Designing a helical minibinder against RNA pyrophosphohydrolase

The surface that this binder covers on RNA pyrophosphohydrolase from Pseudomonadota is built mostly from strands and loops. It offers a patch of nonpolar side chains, with arginines and aspartates close by. The binder is a 63-residue miniprotein with two helices joined by a loop.

Target sequence: MPRRLHGPHAAPAGAASPVTRSSAPGRPEAFRQNVGLMLIAADRRIFVGNRADRPDSWQMPQGGIDEGESPVEAACRELHEEVGTAKALLLRESAKWITYEVPEDRRPAHWKGRWRGQAQRWFALAFTGTDADIDIHAHDKEFDAWRWVTKHELLSLIVPFKRTVYEAVFEEFSDLL

Starting binder sequence: LSEEFIEELKKQLKFYKKVTEIILEQGKNNPDVTPEETKENLEAAFERAKRGLKEKFEEYEKQ

Co-folded model of the target and the binder:
């Protein structure tokens, strides 16, 4: 449902998180709670950033949900932090958590071995700004470059272990593409 | 205009139509959404669609 994203706001209670079991260090069973953003330009291209920590690693924005934060609050924060704008309309939140495992050798060190992968709520957003409103360096350094890509380009760019997740996201939002 | 360009315009307009349907449904079904908020969201969607159309024609003319 479209609403302006105007910084943090209280999300309605009611979406139960189904998802995360804590696990003992060294044997992770848990998935890190996360949000993903499909930011769609007027011409239906999709925003991607290149990861600053890996060459040629293009992806849609994503980030962890902080303690006490709802999925929609995390989505607003991640848009601000990673894309540098609030100029977007929320079109839809995914109906379910979409989970995937991260290969052990690709798991970030800052996870400290706690997570075997991520469980994500995805948000489709209509971008309402111009390219001048995008500032990937304003708040963090998750990305070192950005561009608009077609759906087909995006599927060819994404690392293989995320491809099934991205296909599920495209299916979930197929009527918006 | 080429057939490919016309088909892309149709898809762009279909996206705009879907966005407006979502905005209107939110205004009808969510008591936290004010009529002024609905109006602002429709205006933002329209201005973005208008700008997107202009940009698409500019790209076509440069080919």
């Amino acid at each position: 449902m479209p609403r302006r994203l105007h910084g943090p706001h209280a999300a309605p209670a009611g979406a139960a998180s189904p998802v995360t079991r804590s696990s003992a260090p060294g044997r992770p069973e848990a998935f890190r709670q996360n949000v993903g953003l499909m930011l769609i330009a007027a011409d239906r291209r999709i925003f991607v950033g290149n990861r600053a920590d890996r060459p040629d690693s293009w992806q849609m924005p994503q980030g962890g949900i902080d303690e006490g934060e709802s999925p929609v609050e995390a989505a607003c924060r991640e848009l601000h932090e990673e894309v540098g704008t609030a100029k977007a309309l929320l079109l839809r939140e995914s109906a379910k958590w979409i989970t995937y495992e991260v290969p052990e050798d690709r798991r970030p060190a800052h996870w400290k071995g706690r997570w075997r992968g991520q469980a994500q709520r995805w948000f489709a957003l209509a971008f309402t700004g111009t390219d001048a409103d995008i500032d990937i360096h304003a708040h963090d350094k998750e990305f070192d470059a950005w561009r608009w890509v077609t759906k087909h380009e995006l599927l060819s760019l994404i690392v293989p272990f995320k491809r099934t997740v991205y296909e599920a996201v495209f299916e979930e939002f197929s009527d918006l593409l | 205009l080429s057939e490919e360009f016309i088909e892309e315009l149709k898809k762009q307009l279909k996206f705009y139509k879907k966005v407006t349907e979502i905005i209107l449904e939110q205004g009808k079904n969510n008591p936290d959404v004010t009529p002024e908020e609905t109006k602002e969201n429709l205006e933002a969607a329209f201005e973005r669609a208008k700008r997107g159309l202009k940009e698409k024609f500019e790209e076509y003319e440069k080919q």

The structures and binding effects described here are plausible, but all are computed and none is measured. Each variant is made from the best design so far, called the reference, and is compared with it. Mutations are carried forward only when a variant becomes the new reference. The starting design is the first reference.

The first variant carries Glu37Tyr, and it comes out far behind in the prediction. Glu37, on the binder's second helix, only grazes target Arg3, and the tyrosine makes equally little contact with target Lys87. The binder shifts, and its Val19 loses target Leu91 while its Ile22 gains target Leu89. These small exchanges do not explain so large a loss.

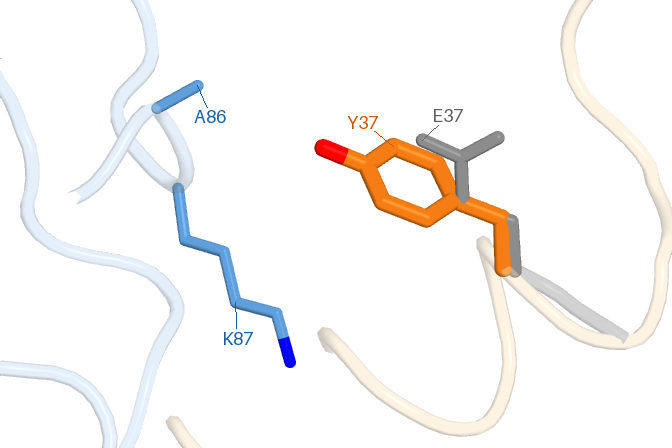
Glu37Tyr near target Ala86 and Lys87, with the old binder laid onto the new pose, the old side chain gray, the new one orange and target residues blue. Here and below, any dashes link polar atoms that lie close in one sampled model; the discussion ignores those that don't recur across predictions.

With Glu8Trp and Gln26Leu, both on the first helix, computed binding goes down sharply. Binder Glu8 forms a salt bridge with target Arg44 in the reference, while Gln26 has no steady partner. The variant cannot be placed reliably on the target. Trading a charge pair for a bulky neutral ring is a plausible cost, but the two mutations cannot be judged separately.

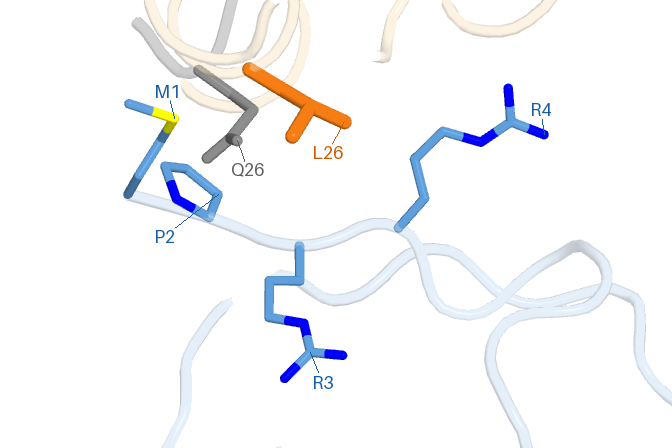
Gln26Leu with target Met1, Pro2, Arg3 and Arg4.

Combining Ile22Asn with Arg48Glu puts the design far behind in the prediction. In the reference, Ile22 on the first helix rests against target Leu91, and Arg48 on the second lies along target Ala42 and Thr128. No trustworthy complex emerges for the variant. One mutation makes a hydrophobic contact polar and the other reverses a charge, so either could be responsible.

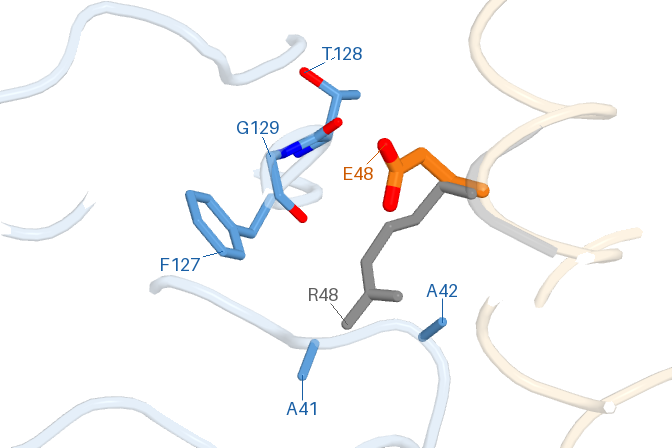
Arg48Glu, laid onto the earlier design's pose, with target Ala42, Phe127 and Thr128.

Gln26Met on its own makes computed binding go down. Unlike the glutamine, the methionine finds a partner, target Thr128. However, the binder moves, and its Ala44 and Arg48 both lose that same threonine. A new contact may be worth little if it comes at the expense of existing ones.

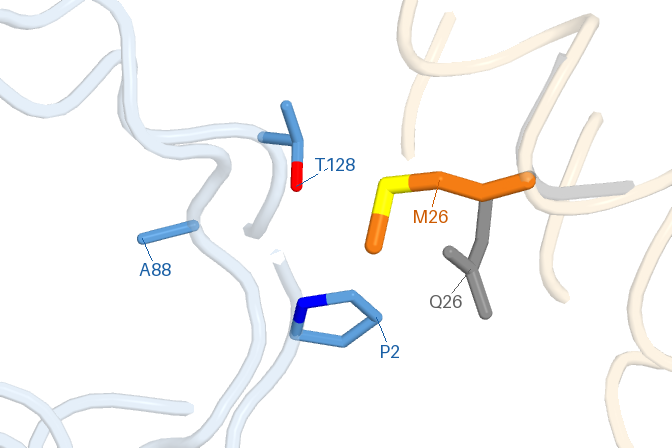
Gln26Met with target Pro2, Ala88 and Thr128, the old binder laid onto the new pose.

The variant with Ile23Lys and Ala44Ile comes out behind in the prediction. Beforehand, Ile23 on the first helix brushes target Leu89, and Ala44 on the second sits against target Thr128. Afterwards the binder adopts a different pose in which neither new side chain has a lasting contact. A charge beside a leucine, or extra bulk where a methyl group fitted, could each disfavor the old arrangement.

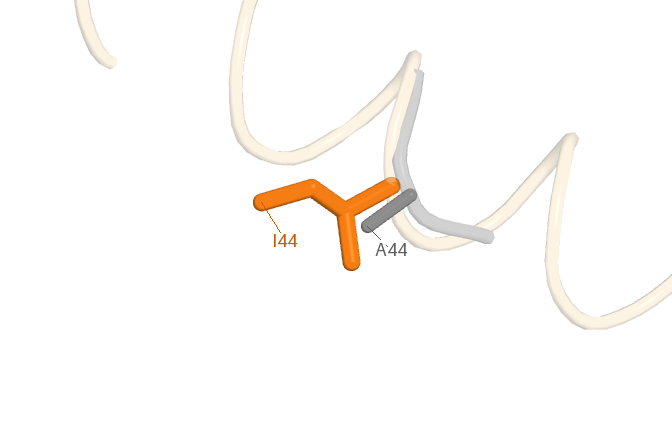
Ala44Ile, with the old binder laid onto the new pose and no target residue near enough to draw.

Phe15Tyr makes computed binding go up. Binder Phe15, on the first helix, sits among target Ile40, Arg44, Leu91 and Leu176, and the tyrosine keeps all of these but Leu91. Nearby, binder Gln12 and Tyr16 gain hydrogen bonds to the backbone of target Ala42, and Gln12 also bonds to target Arg44, from which binder Lys11 draws away. The added hydroxyl has no hydrogen bond to the target here, so the benefit may come through these neighbors. This variant becomes the reference.

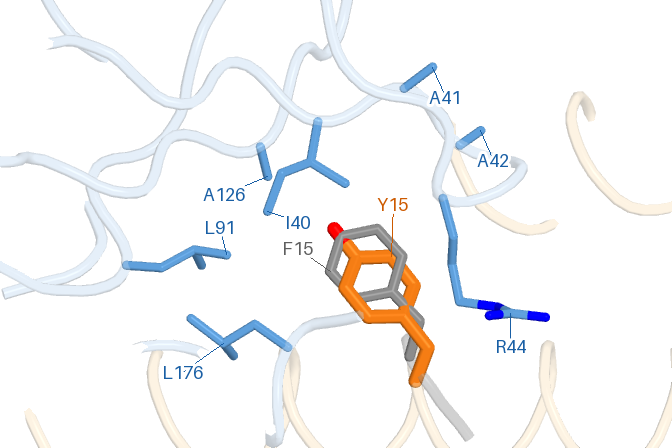
Phe15Tyr among target Ile40, Ala42, Arg44, Leu91 and Leu176.

Adding Asn41Ala and Ala45Thr on the second helix brings the design out ahead in the prediction. Binder Asn41 leans on target Leu89, which Ala45 just reaches. Their replacements touch the target only lightly, the alanine at Thr128 and the threonine at Ala42 and Thr128. The gain may instead come from the way the binder resettles. Its Tyr15 leaves target Leu176, meets target Ala42 and forms a hydrogen bond to the backbone of target Ile40, although the bonds from binder Gln12 to target Arg44 and from binder Tyr16 to target Ala42 are lost. Neither mutation can take the credit alone, and both join Tyr15 in the new reference.

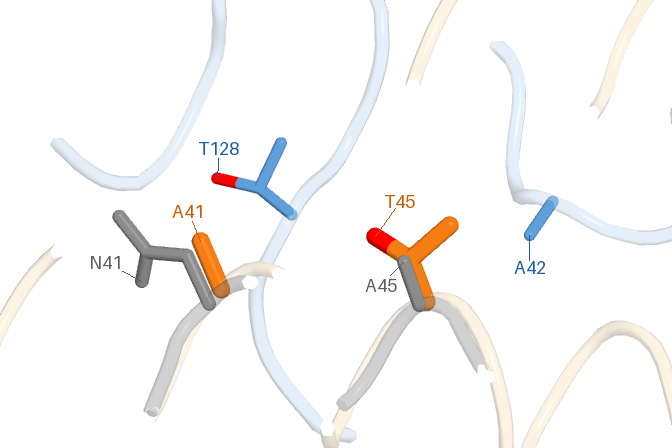
Asn41Ala and Ala45Thr with target Ala42 and Thr128, the old binder laid onto the new pose.

When Gln12Asp and Gln26Asn are made together, computed binding goes down a long way. Binder Gln12 bonds to the backbone of target Ala42 and lies against Asp43 and Arg44, whereas the aspartate has only a salt bridge to Arg44. Binder position 26 moves from target His6 and Leu89 to Gly7 and Pro8. As the pose shifts, binder Tyr15 loses its backbone hydrogen bond. Both new side chains are shorter, and the added charge pair apparently cannot make up for the altered fit.

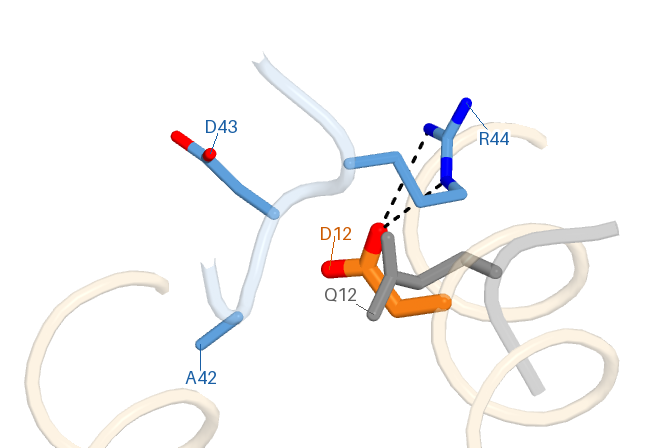
Gln12Asp beside target Ala42, Asp43 and Arg44.

The pair Glu8Gln and Arg48Glu falls far behind in the prediction. In this reference, binder Arg48 lies against target Ala41, Ala42, Asp43 and Trp148 and forms a salt bridge with Asp131, while binder Glu8 still pairs with target Arg44. The variant has no dependable pose. Neither salt bridge could survive these mutations, and a glutamate among the target's aspartates would probably be repelled.

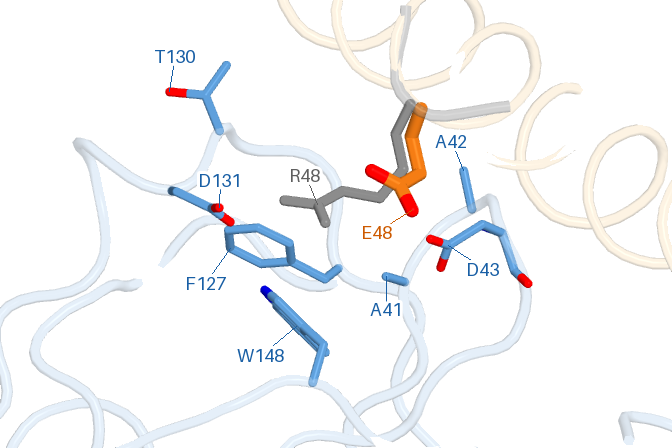
Arg48Glu, laid onto the earlier design's pose, with target Ala42, Asp43, Asp131 and Trp148.

Lys14Leu with Tyr15Arg sends computed binding down steeply. Binder Lys14 only skims target Asp175, but Tyr15 is nestled among target Ile40, Ala42, Arg44 and Leu91. The variant's position on the target is too uncertain to read contacts from. An arginine would bring positive charge into a largely nonpolar site next to target Arg44, which makes it the likelier cause, though it is not tested alone.

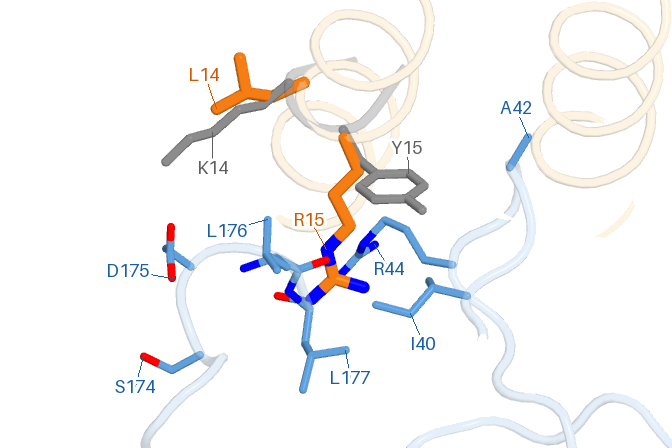
Tyr15Arg and Lys14Leu, laid onto the earlier design's pose, with target Ile40, Arg44, Asp175 and Leu176.

A variant carrying Tyr15Trp and Arg48Leu comes out a long way behind in the prediction. The tryptophan keeps target Ile40, Ala42 and Arg44, exchanges Leu91 for Ala126, and bonds to the backbone of Leu176 instead of Ile40. The leucine touches target Ala42 and Thr128, without the arginine's reach to Asp131 and Trp148. The larger ring and the shorter, branched side chain may together seat the binder less well.

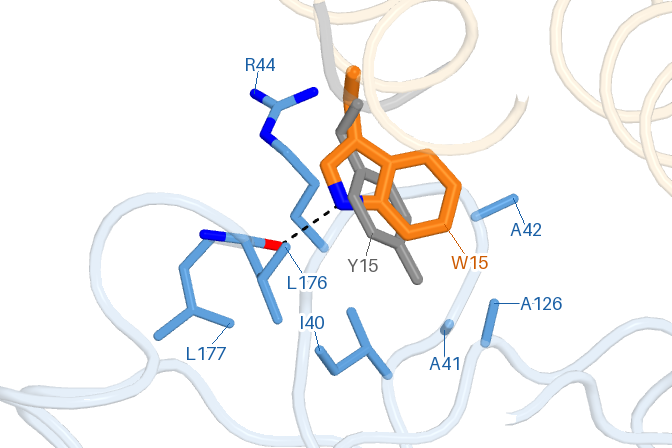
Tyr15Trp among target Ile40, Ala42, Arg44, Ala126 and Leu176.

With Tyr15Phe and Arg48Met, computed binding stays about level. The phenylalanine retains target Ile40 and Arg44 but has no hydroxyl for the backbone bond, and the methionine meets target Ala42 and Thr128 with no salt bridge. In the shifted pose, binder Tyr16 regains its hydrogen bond to the backbone of target Ala42. The contacts do not fully explain the tie, but it suggests that neither the hydroxyl at 15 nor the charge at 48 is indispensable. The reference is unchanged.

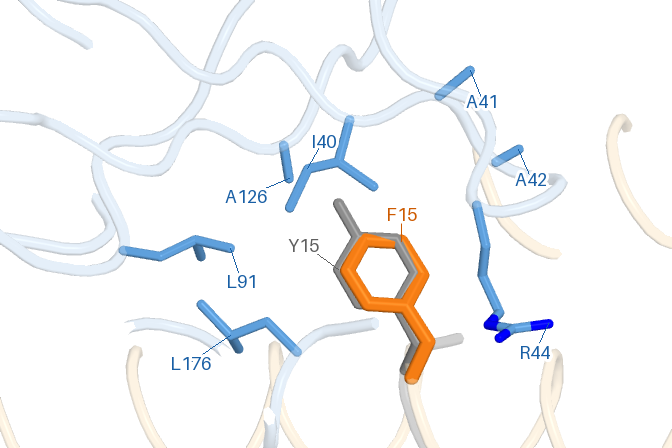
Tyr15Phe among target Ile40, Ala42, Arg44 and Leu91.

Tyr15Val together with Lys56Asn leaves the design behind in the prediction. The valine touches target Ala42, Arg44 and Leu177, but loses the tyrosine's hold on Ile40 and Leu91. On the second helix, Lys56 sits near the like charge of target Arg44, whereas the asparagine forms a hydrogen bond to target Arg45. That exchange looks favorable, so the missing ring is the more probable cost.

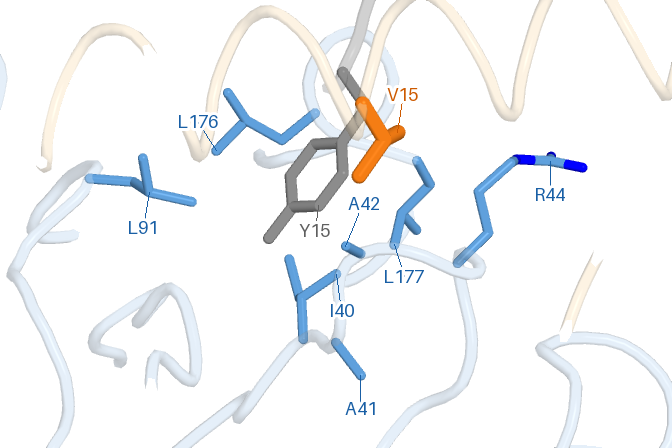
Tyr15Val with target Ile40, Ala42, Arg44, Leu91 and Leu177.

For Gln12Val plus Tyr15Arg, computed binding goes down by a wide margin. Binder Gln12 and Tyr15 bond to the target backbone at Ala42 and Ile40 respectively, and without them no convincing pose is found. A valine side chain cannot form hydrogen bonds, and an arginine at 15 would again face target Arg44, so both may contribute.

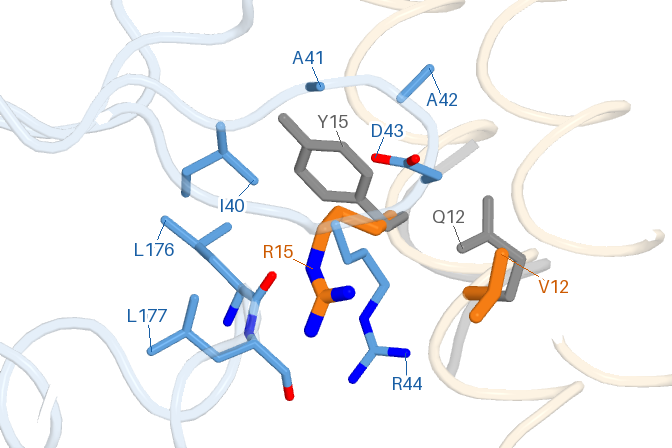
Tyr15Arg and Gln12Val, laid onto the earlier design's pose, with target Ile40, Ala42, Asp43 and Arg44.

The binder mutations Ala41Gly and Arg48Glu come out far behind in the prediction. The binder takes up a different pose, with the glycine lacking even the alanine's light touch on target Thr128. The glutamate lies against target Leu89 and forms a hydrogen bond to Thr128, leaving the arginine's acidic neighbors. Glycine can weaken a helix, but Glu48 has now accompanied a large loss with three different companion mutations, which points toward the negative charge.

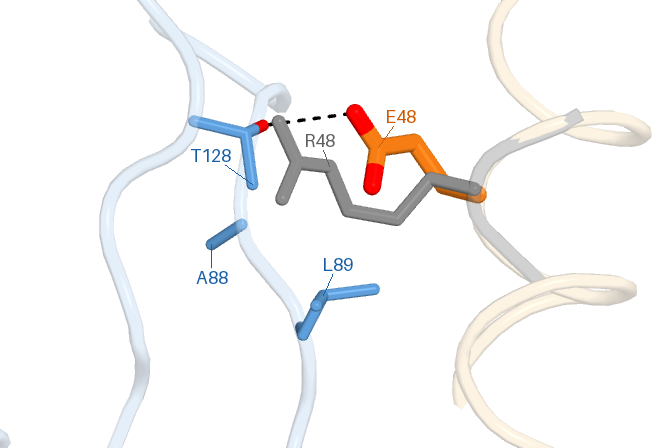
Arg48Glu with target Ala88, Leu89 and Thr128, the old binder laid onto the new pose.

Arg48Val alone brings computed binding down. The valine reaches target Ala42 and Thr128 but gives up contacts that include Trp148 and the Asp131 salt bridge. The binder shifts, and its Tyr15 loses the bond to target Ile40. Since methionine is tolerated here alongside Phe15, length and flexibility may matter as well as charge.

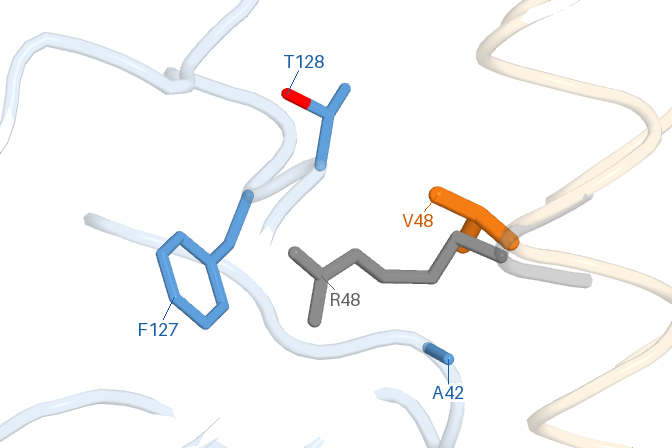
Arg48Val with target Ala42, Phe127 and Thr128, the old binder laid onto the new pose.

The Lys11Glu variant comes out far behind in the prediction. Lys11, on the first helix, lies against target Arg44 despite their like charges. A glutamate might be expected to form a salt bridge there, yet it hardly reaches the arginine. Meanwhile binder Tyr15 slips toward target Leu176, losing Ala42, Leu91 and the Ile40 backbone bond. That slip may contribute, although the contacts leave the size of the loss unexplained.

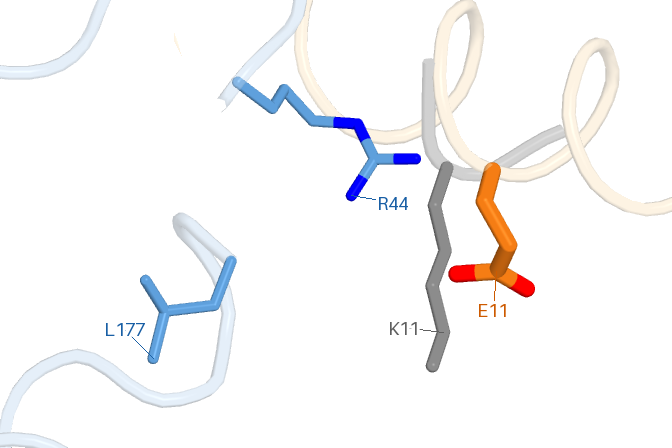
Lys11Glu with target Arg44 and Leu177.

The best design overall carries Phe15Tyr, Asn41Ala and Ala45Thr. It comes out far ahead of the starting design in the prediction, and its interface is modelled with confidence.

Final binder sequence: LSEEFIEELKKQLKYYKKVTEIILEQGKNNPDVTPEETKEALEATFERAKRGLKEKFEEYEKQ

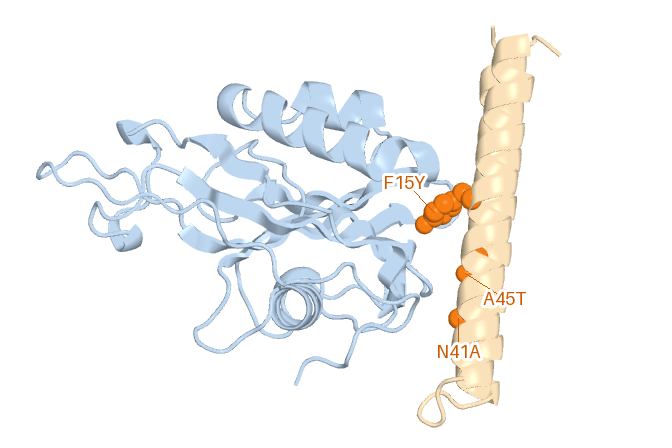
The whole final complex, with the target pale blue, the binder pale orange and the side chains that differ from the start as orange spheres.

Against this target, the predictions favor a first helix centered on a six-membered aromatic ring at position 15. Tyrosine does best there, sitting among target Ile40, Ala42, Arg44 and Leu91 and bonding to the Ile40 backbone. Binder Glu8, Lys11 and Gln12 surround target Arg44, with the glutamine also bonding to the backbone of target Ala42. Further along, the nonpolar binder residues Val19, Ile22 and Ile23 cover target Ala126, Leu89 and Thr128.

On the second helix, the predictions favor the small pair Ala41 and Thr45, and a long side chain at 48. Arginine reaches target Asp131 and Trp148, and methionine holds level when paired with Phe15. They disfavor glutamate at binder position 11, valine at 48 and, in the starting design, tyrosine at 37 and methionine at 26. On the evidence of paired mutations, they also argue against glutamate at 48, against arginine, valine or tryptophan at 15, and against replacing Glu8 or Gln12 or making positions 22 and 23 polar. A new contact or a complementary charge is best judged by what happens to the whole modelled interface.